# Substitutions in a minibinder against a bacterial TIGR00299 family protein

The target is a bacterial TIGR00299 family protein: MNVARDCFYTPIFMKKNRPAYKLSVLCDYDKIEEVEDIIFSNTTSIGIRKIPVERTILDREMINISYDNLNLKYKKVSHKESTYVYPEYQSAIDLSREEGLSIKKAFNKLKEIYGENYEDEI

The starting binder, and first parent sequence, has 77 residues: GPDDGPLVLIEMPFRPKEPGEEVDEPGYAALVLRQLKKIMTQIFPVLLSSMSDEDDKAMLRAKKEELMRQATRDLGQ

Modelled complex:
Amino acid sequence: MNVARDCFYTPIFMKKNRPAYKLSVLCDYDKIEEVEDIIFSNTTSIGIRKIPVERTILDREMINISYDNLNLKYKKVSHKESTYVYPEYQSAIDLSREEGLSIKKAFNKLKEIYGENYEDEI
Amino acid sequence: GPDDGPLVLIEMPFRPKEPGEEVDEPGYAALVLRQLKKIMTQIFPVLLSSMSDEDDKAMLRAKKEELMRQATRDLGQ
């Protein structure tokens, strides 16, 4: 289980148009203390804000395709009548390592492999 | 899936200097970006070391690299 689901920073302006940044961390409720400990241990900040967040998450399923000695994984995401298929990052890394491809070329090849195995879903 | 528990967004403004101090704008912006880069370097390794899912680890590594490249470009280096 990850400590945080996402982290990012945002440029902001404070009073008198002073530039600053805002660090943002998205996490599950049961991870709050761990995230706070990391923040306070690694910064000089003495305070944070916590904002409850609701999400809408689309239905998804995992698809596995055997390719040579690899088990390539894809997420199939559905919204109403539309479907979208995304190769998993680890599968791109695995294919890149096994075939000597750049990550960009590995993602393109993963899309080709999926099309070869599931053409009828178009 | 559909059983996700409640989430929270934890926010912290980052200020490299005391309020009320004045700095020339180009120097201040570069200093802030450089200090932010240091924090992201210290925070991201801890977040990554706690991950158990290889797919999530790969995504966080890619995100870390992207953020570091962005910070480096903003500094002109």

All structures and outcomes here are computed predictions, not experimental measurements.

1. What does I10L do to binding? It leaves predicted binding about the same. On the binder's strand, either side chain packs against target Ile32, Val35 and Ile48, and the backbone stays hydrogen-bonded to Val25. Leucine trades target Lys50 for Glu36, so this hydrophobic patch seems to accept both shapes. The substitution is not kept.

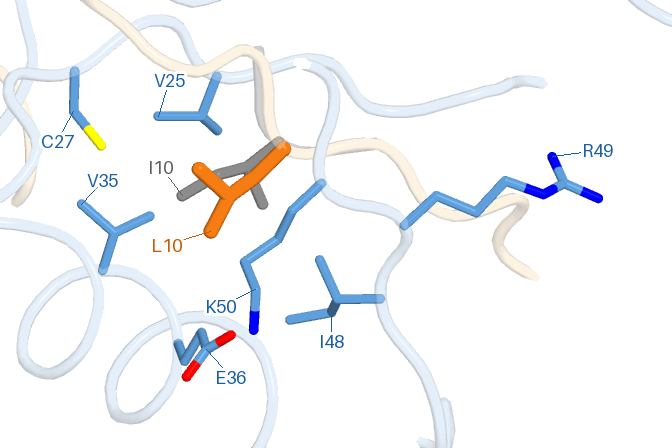
I10L near target Val25, Val35 and Ile48, with the old side chain gray, the new one orange and target residues blue. Only one of the repeated predictions is pictured each time, with dashes for its possible hydrogen bonds; the text goes by what most predictions agree on, which may be fewer bonds.

2. Does R15V damage the interface? No, binding is predicted to hold. Valine rests against target Met14 just as the loop's arginine does, suggesting that this contact needs no positive charge. The parent sequence stays.

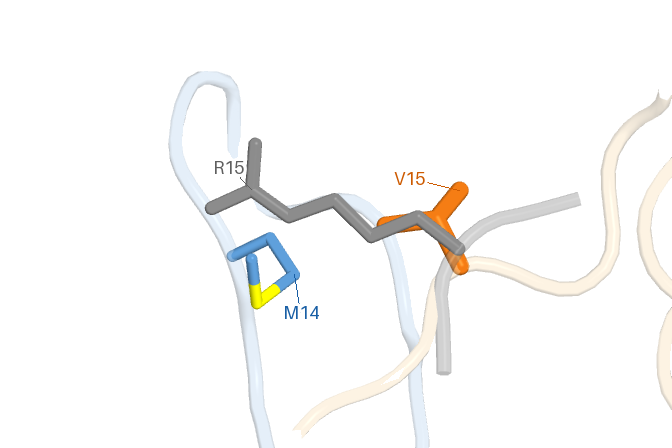
R15V beside target Met14.

3. How would you describe the impact of M59W? Negligible, by prediction. Neither methionine nor tryptophan makes a lasting target contact from this spot on the binder's second helix, which may be why the larger ring adds nothing. Met59 stays.

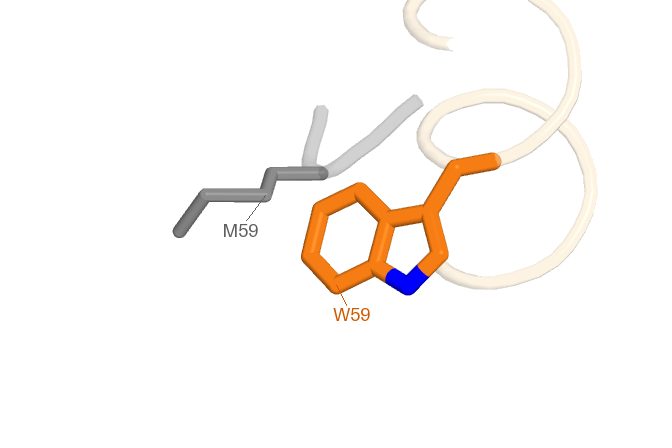
M59W, with the old binder laid onto the new pose and no target residue close enough to draw.

4. What happens to binding with M12N? Predicted binding is impaired. The binder's strand residue Met12 nestles among target Leu23, Thr43, Ser45 and Ile48, whereas the variant cannot be placed reliably. A short, polar amide is probably a poor partner for the leucine and isoleucine there. The substitution is dropped.

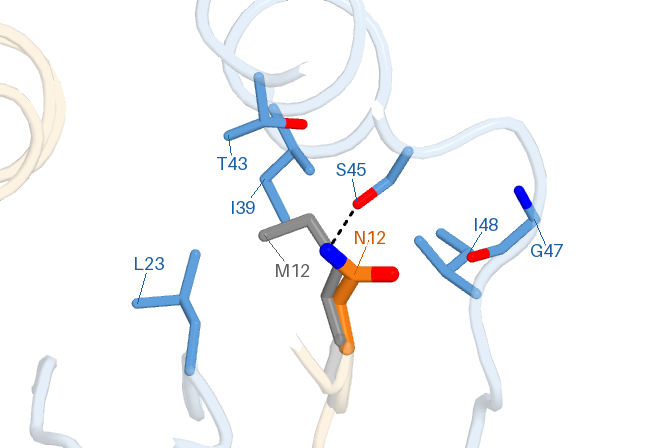
M12N among target Leu23, Thr43, Ser45 and Ile48.

5. Can you tell whether E25N harms the interface? Binding is expected to hold. Position 25, on the binder's first helix, has no persistent target partner before or after, so its charge appears dispensable in this pose. The parent sequence is retained.

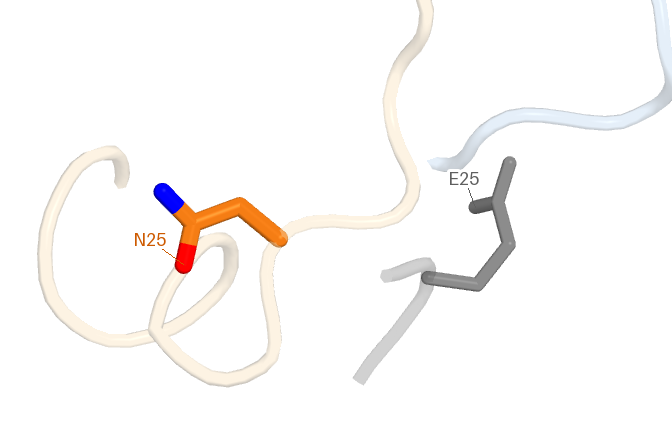
E25N, with the old binder laid onto the new pose and no target residue within drawing range.

6. What is the impact of E11Y/I39H/D55F/D56V? Negative, according to the prediction. In the parent sequence, Glu11 forms a salt bridge with target Lys22, Ile39 meets target Thr43, Asp55 lies against target Glu88 and bonds to the Tyr89 backbone, and Asp56 grazes target Asn2. The variant removes three carboxylates and an aliphatic side chain, and has no dependable pose. It is discarded, with no single substitution to blame.

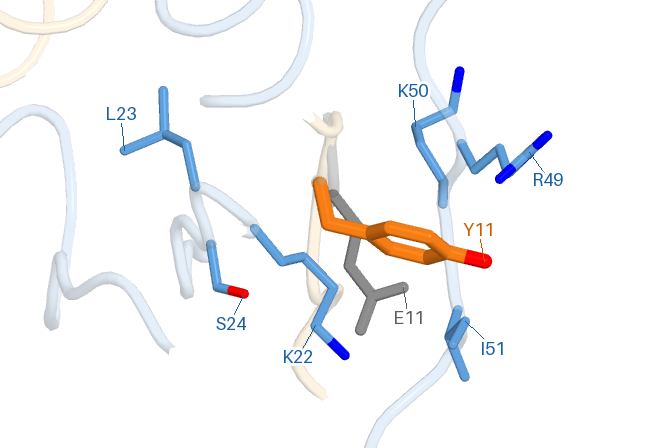
E11Y near target Lys22, Arg49 and Ile51.

7. How does E11I/S50V/M51N/M59F affect binding? Predicted binding is essentially unchanged. Binder Ile11 loses the salt bridge but still touches target Lys22 and Ile51 and keeps the backbone bond to Arg49, so strand pairing may matter more here than charge. The other three new side chains only brush the target's N-terminal residues. None is carried forward.

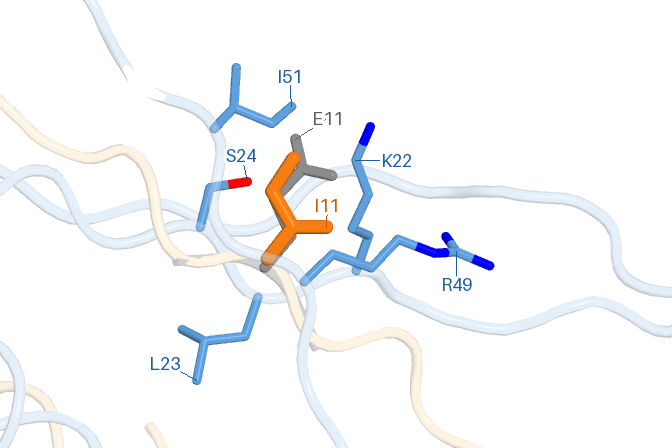
E11I near target Lys22, Arg49 and Ile51.

8. Does M51D damage the interface? No, it is predicted to benefit binding. The binder's loop residue Met51 leans on target Asn2, while aspartate has no steady partner, so local contacts do not explain the gain. The pose shifts: binder Leu9 gains packing with target Ile51, Pro13 a backbone hydrogen bond to target Ser45, and Phe14 contact with target Thr43, while binder Met12 and Arg15 lose some packing. This variant becomes the parent sequence.

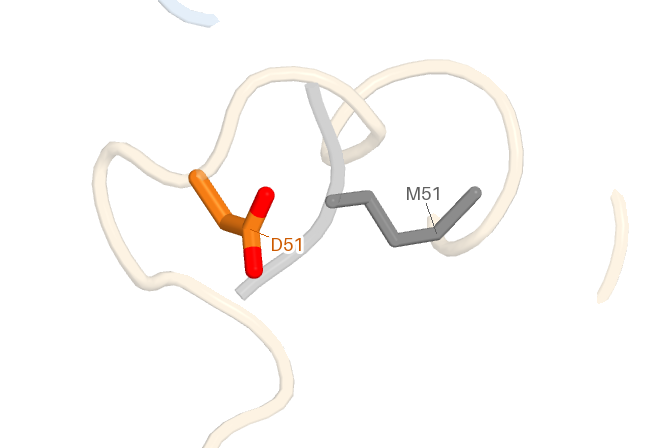
M51D, with the old binder laid onto the new pose and no target residue near enough to show.

9. How would you rate the effect of R15K? Negligible, as modelled. In the shifted pose, binder Arg15 packs against target Thr44 and hydrogen-bonds to it through the backbone. Lysine does the same, as one might expect of main-chain bonds. The parent sequence stays.

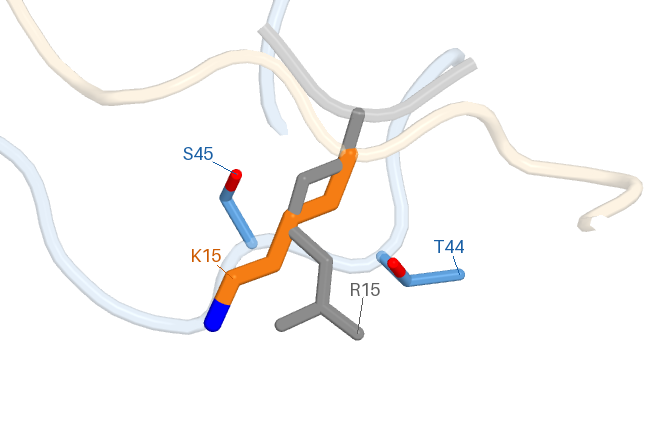
R15K beside target Thr44 and Ser45.

10. What does I39V do to binding? It makes little predicted difference. Binder Ile39, on the first helix, rests on target Asn42, while the shorter valine only skims Leu23, Ile38 and Asn42. A small loss of bulk seems tolerable, but it is not adopted.

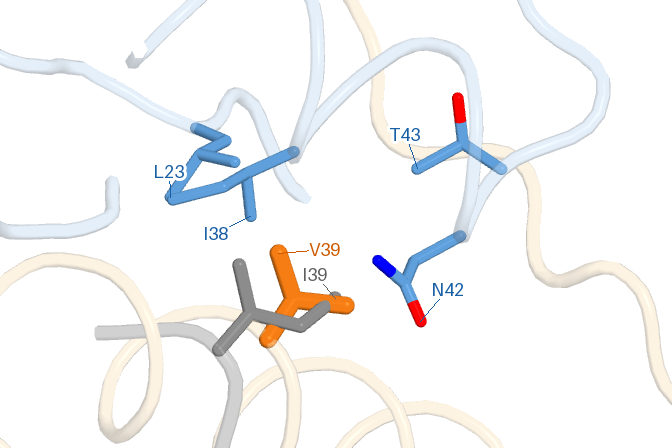
I39V near target Leu23, Ile38, Asn42 and Thr43.

11. Would I10L/M12F/R15K/L47I harm the interface? No, predicted binding improves greatly, and the pose shifts again. Binder Leu10 keeps its strand pairing with target Val25. Phe12 retains methionine's contacts with target Leu23, Ile39 and Ile48 and adds Ser45, plausibly filling that largely hydrophobic site better. Lys15 also reaches target Ser45, and Ile47, on the first helix, meets target Asp6 and Cys27 where leucine had no stable partner. I10L and R15K were each neutral alone, which hints at M12F, L47I or a joint effect, but no variant separates these. All four enter the parent sequence.

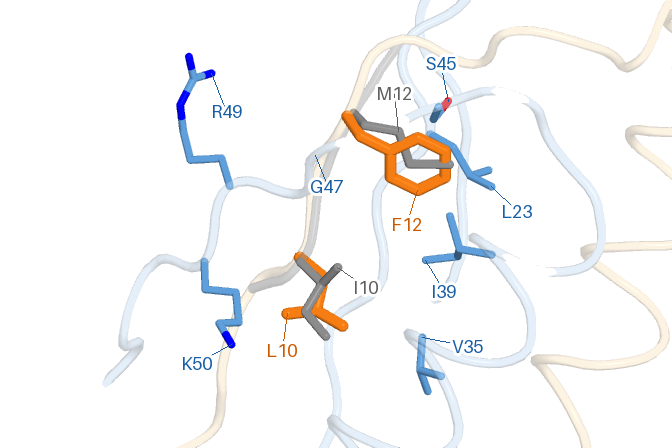
I10L and M12F among target Leu23, Val35, Ile39, Ser45 and Lys50.

12. How would you describe the impact of L36A? Strongly negative, by prediction. From the first helix, binder Leu36 packs against target Tyr9, whereas alanine loses that contact and scarcely reaches target Leu23. Contacts near the binder's N-terminus rearrange too. The aromatic ring probably needs a sizeable nonpolar neighbour, and Leu36 stays.

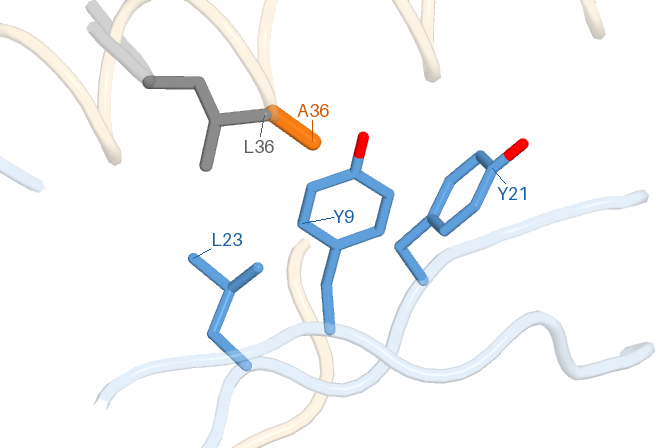
L36A near target Tyr9, Tyr21 and Leu23.

13. What happens to binding with R69A? It is predicted to stay about level. Neither side chain engages the target consistently from this second-helix position, so trimming it apparently costs nothing. The parent sequence is unchanged.

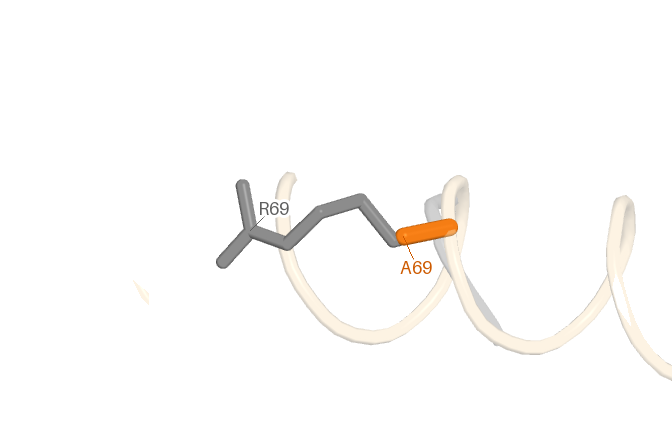
R69A, with no target residue close enough to draw.

14. Does D56W damage the interface? Yes, predicted binding suffers badly. Binder Asp56, on the second helix, now forms a salt bridge with target Arg60. Uncharged tryptophan cannot replace it and finds no steady contact, and the first helix loses packing with target Asn17 and Pro19. The missing charge, the added bulk or both may be responsible. Asp56 stays.

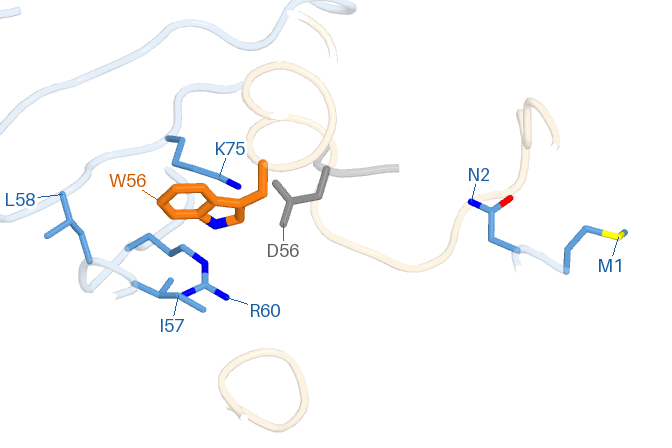
D56W near target Asn2, Arg60 and Lys75.

15. What is the impact of K63R? Negligible, in the prediction. Arginine preserves the second helix's salt bridge to target Asp6 and adds a contact with target Val3, without evident benefit. Either positive side chain seems to serve, and Lys63 is retained.

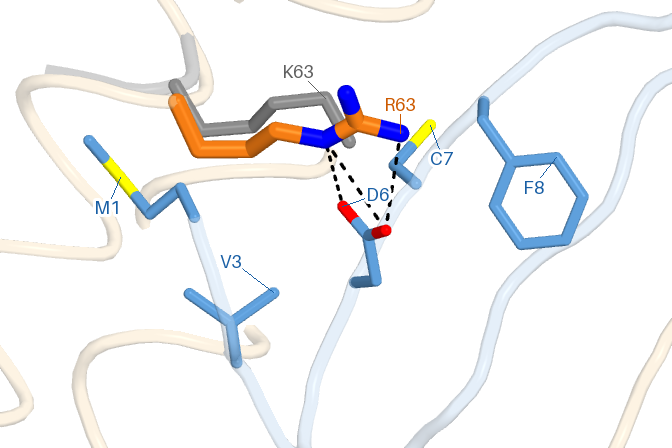
K63R near target Val3, Asp6 and Cys7.

16. How does I39Y affect binding? It severely impairs predicted binding. Binder Ile39 sits against target Asn42 and Thr43, and with tyrosine no reliable pose emerges. Since valine was tolerated in an earlier parent sequence, the ring may be too large or its hydroxyl poorly placed. The variant is dropped.

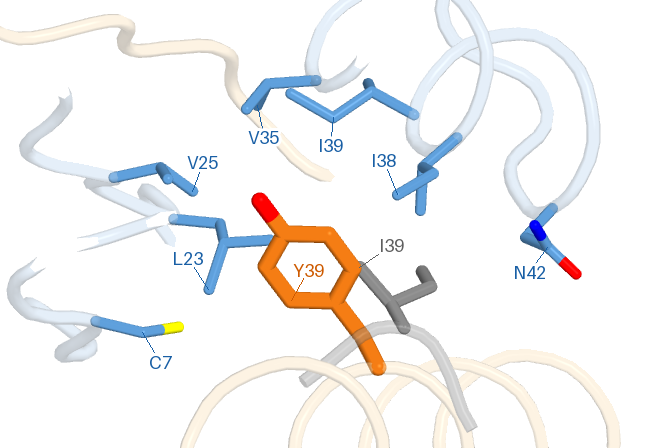
I39Y among target Leu23, Val25, Ile38 and Asn42.

17. Can you tell whether K38I/F44M/S50T/A71P harms the interface? Binding is expected to suffer greatly. In the parent sequence, Lys38 and Ser50 hydrogen-bond to target Asn42 and Asp28 respectively, Phe44 touches target Cys7, and the Ala71 backbone bonds to target Tyr9. The variant cannot be positioned with confidence. Proline could distort the second helix, but its effect is not isolated. The variant is not kept.

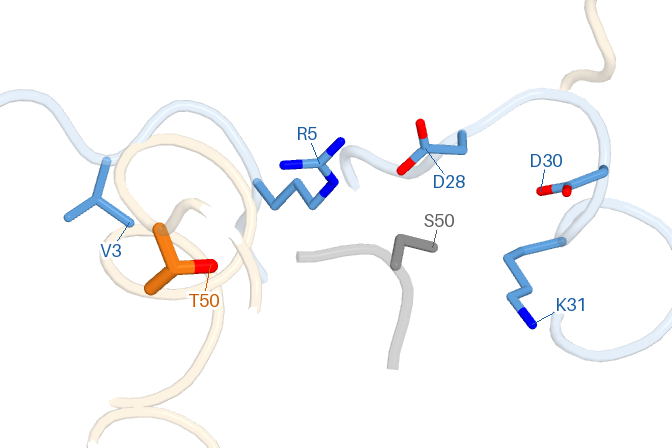
S50T near target Arg5, Asp28 and Lys31, with the variant laid onto the earlier design's pose.

The best design carries I10L/M12F/R15K/L47I/M51D and is predicted to bind far better than the start, with a confidently modelled interface: GPDDGPLVLLEFPFKPKEPGEEVDEPGYAALVLRQLKKIMTQIFPVILSSDSDEDDKAMLRAKKEELMRQATRDLGQ

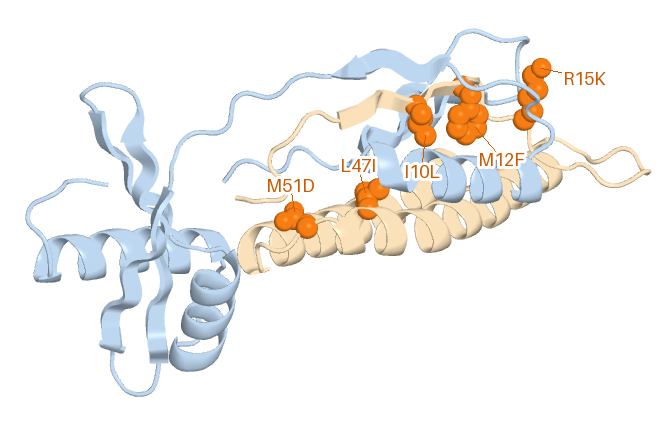
The whole final complex, with the target pale blue, the binder pale orange and side chains that differ from the start as orange spheres.

The predictions favor a binder whose strand, from Leu7 through Pro13, bonds to the target through its backbone and presents hydrophobic side chains. Position 10 takes leucine or isoleucine, and position 12 suits a large nonpolar residue, phenylalanine in the best design. Positions 11 and 15 appear more permissive. On the first helix, the predictions favor leucine's bulk at 36 against target Tyr9 and a compact aliphatic residue at 39, while the best design also sets Ile47 against target Asp6 and Cys27.

Complementary charges complete the modelled interface: binder Asp51 pairs with target Arg5 in the final pose, Asp56 with target Arg60, and lysine or arginine at 63 with target Asp6. The predictions argue against a small polar residue at 12, truncation at 36, a large ring at 39, and a bulky neutral replacement for Asp56.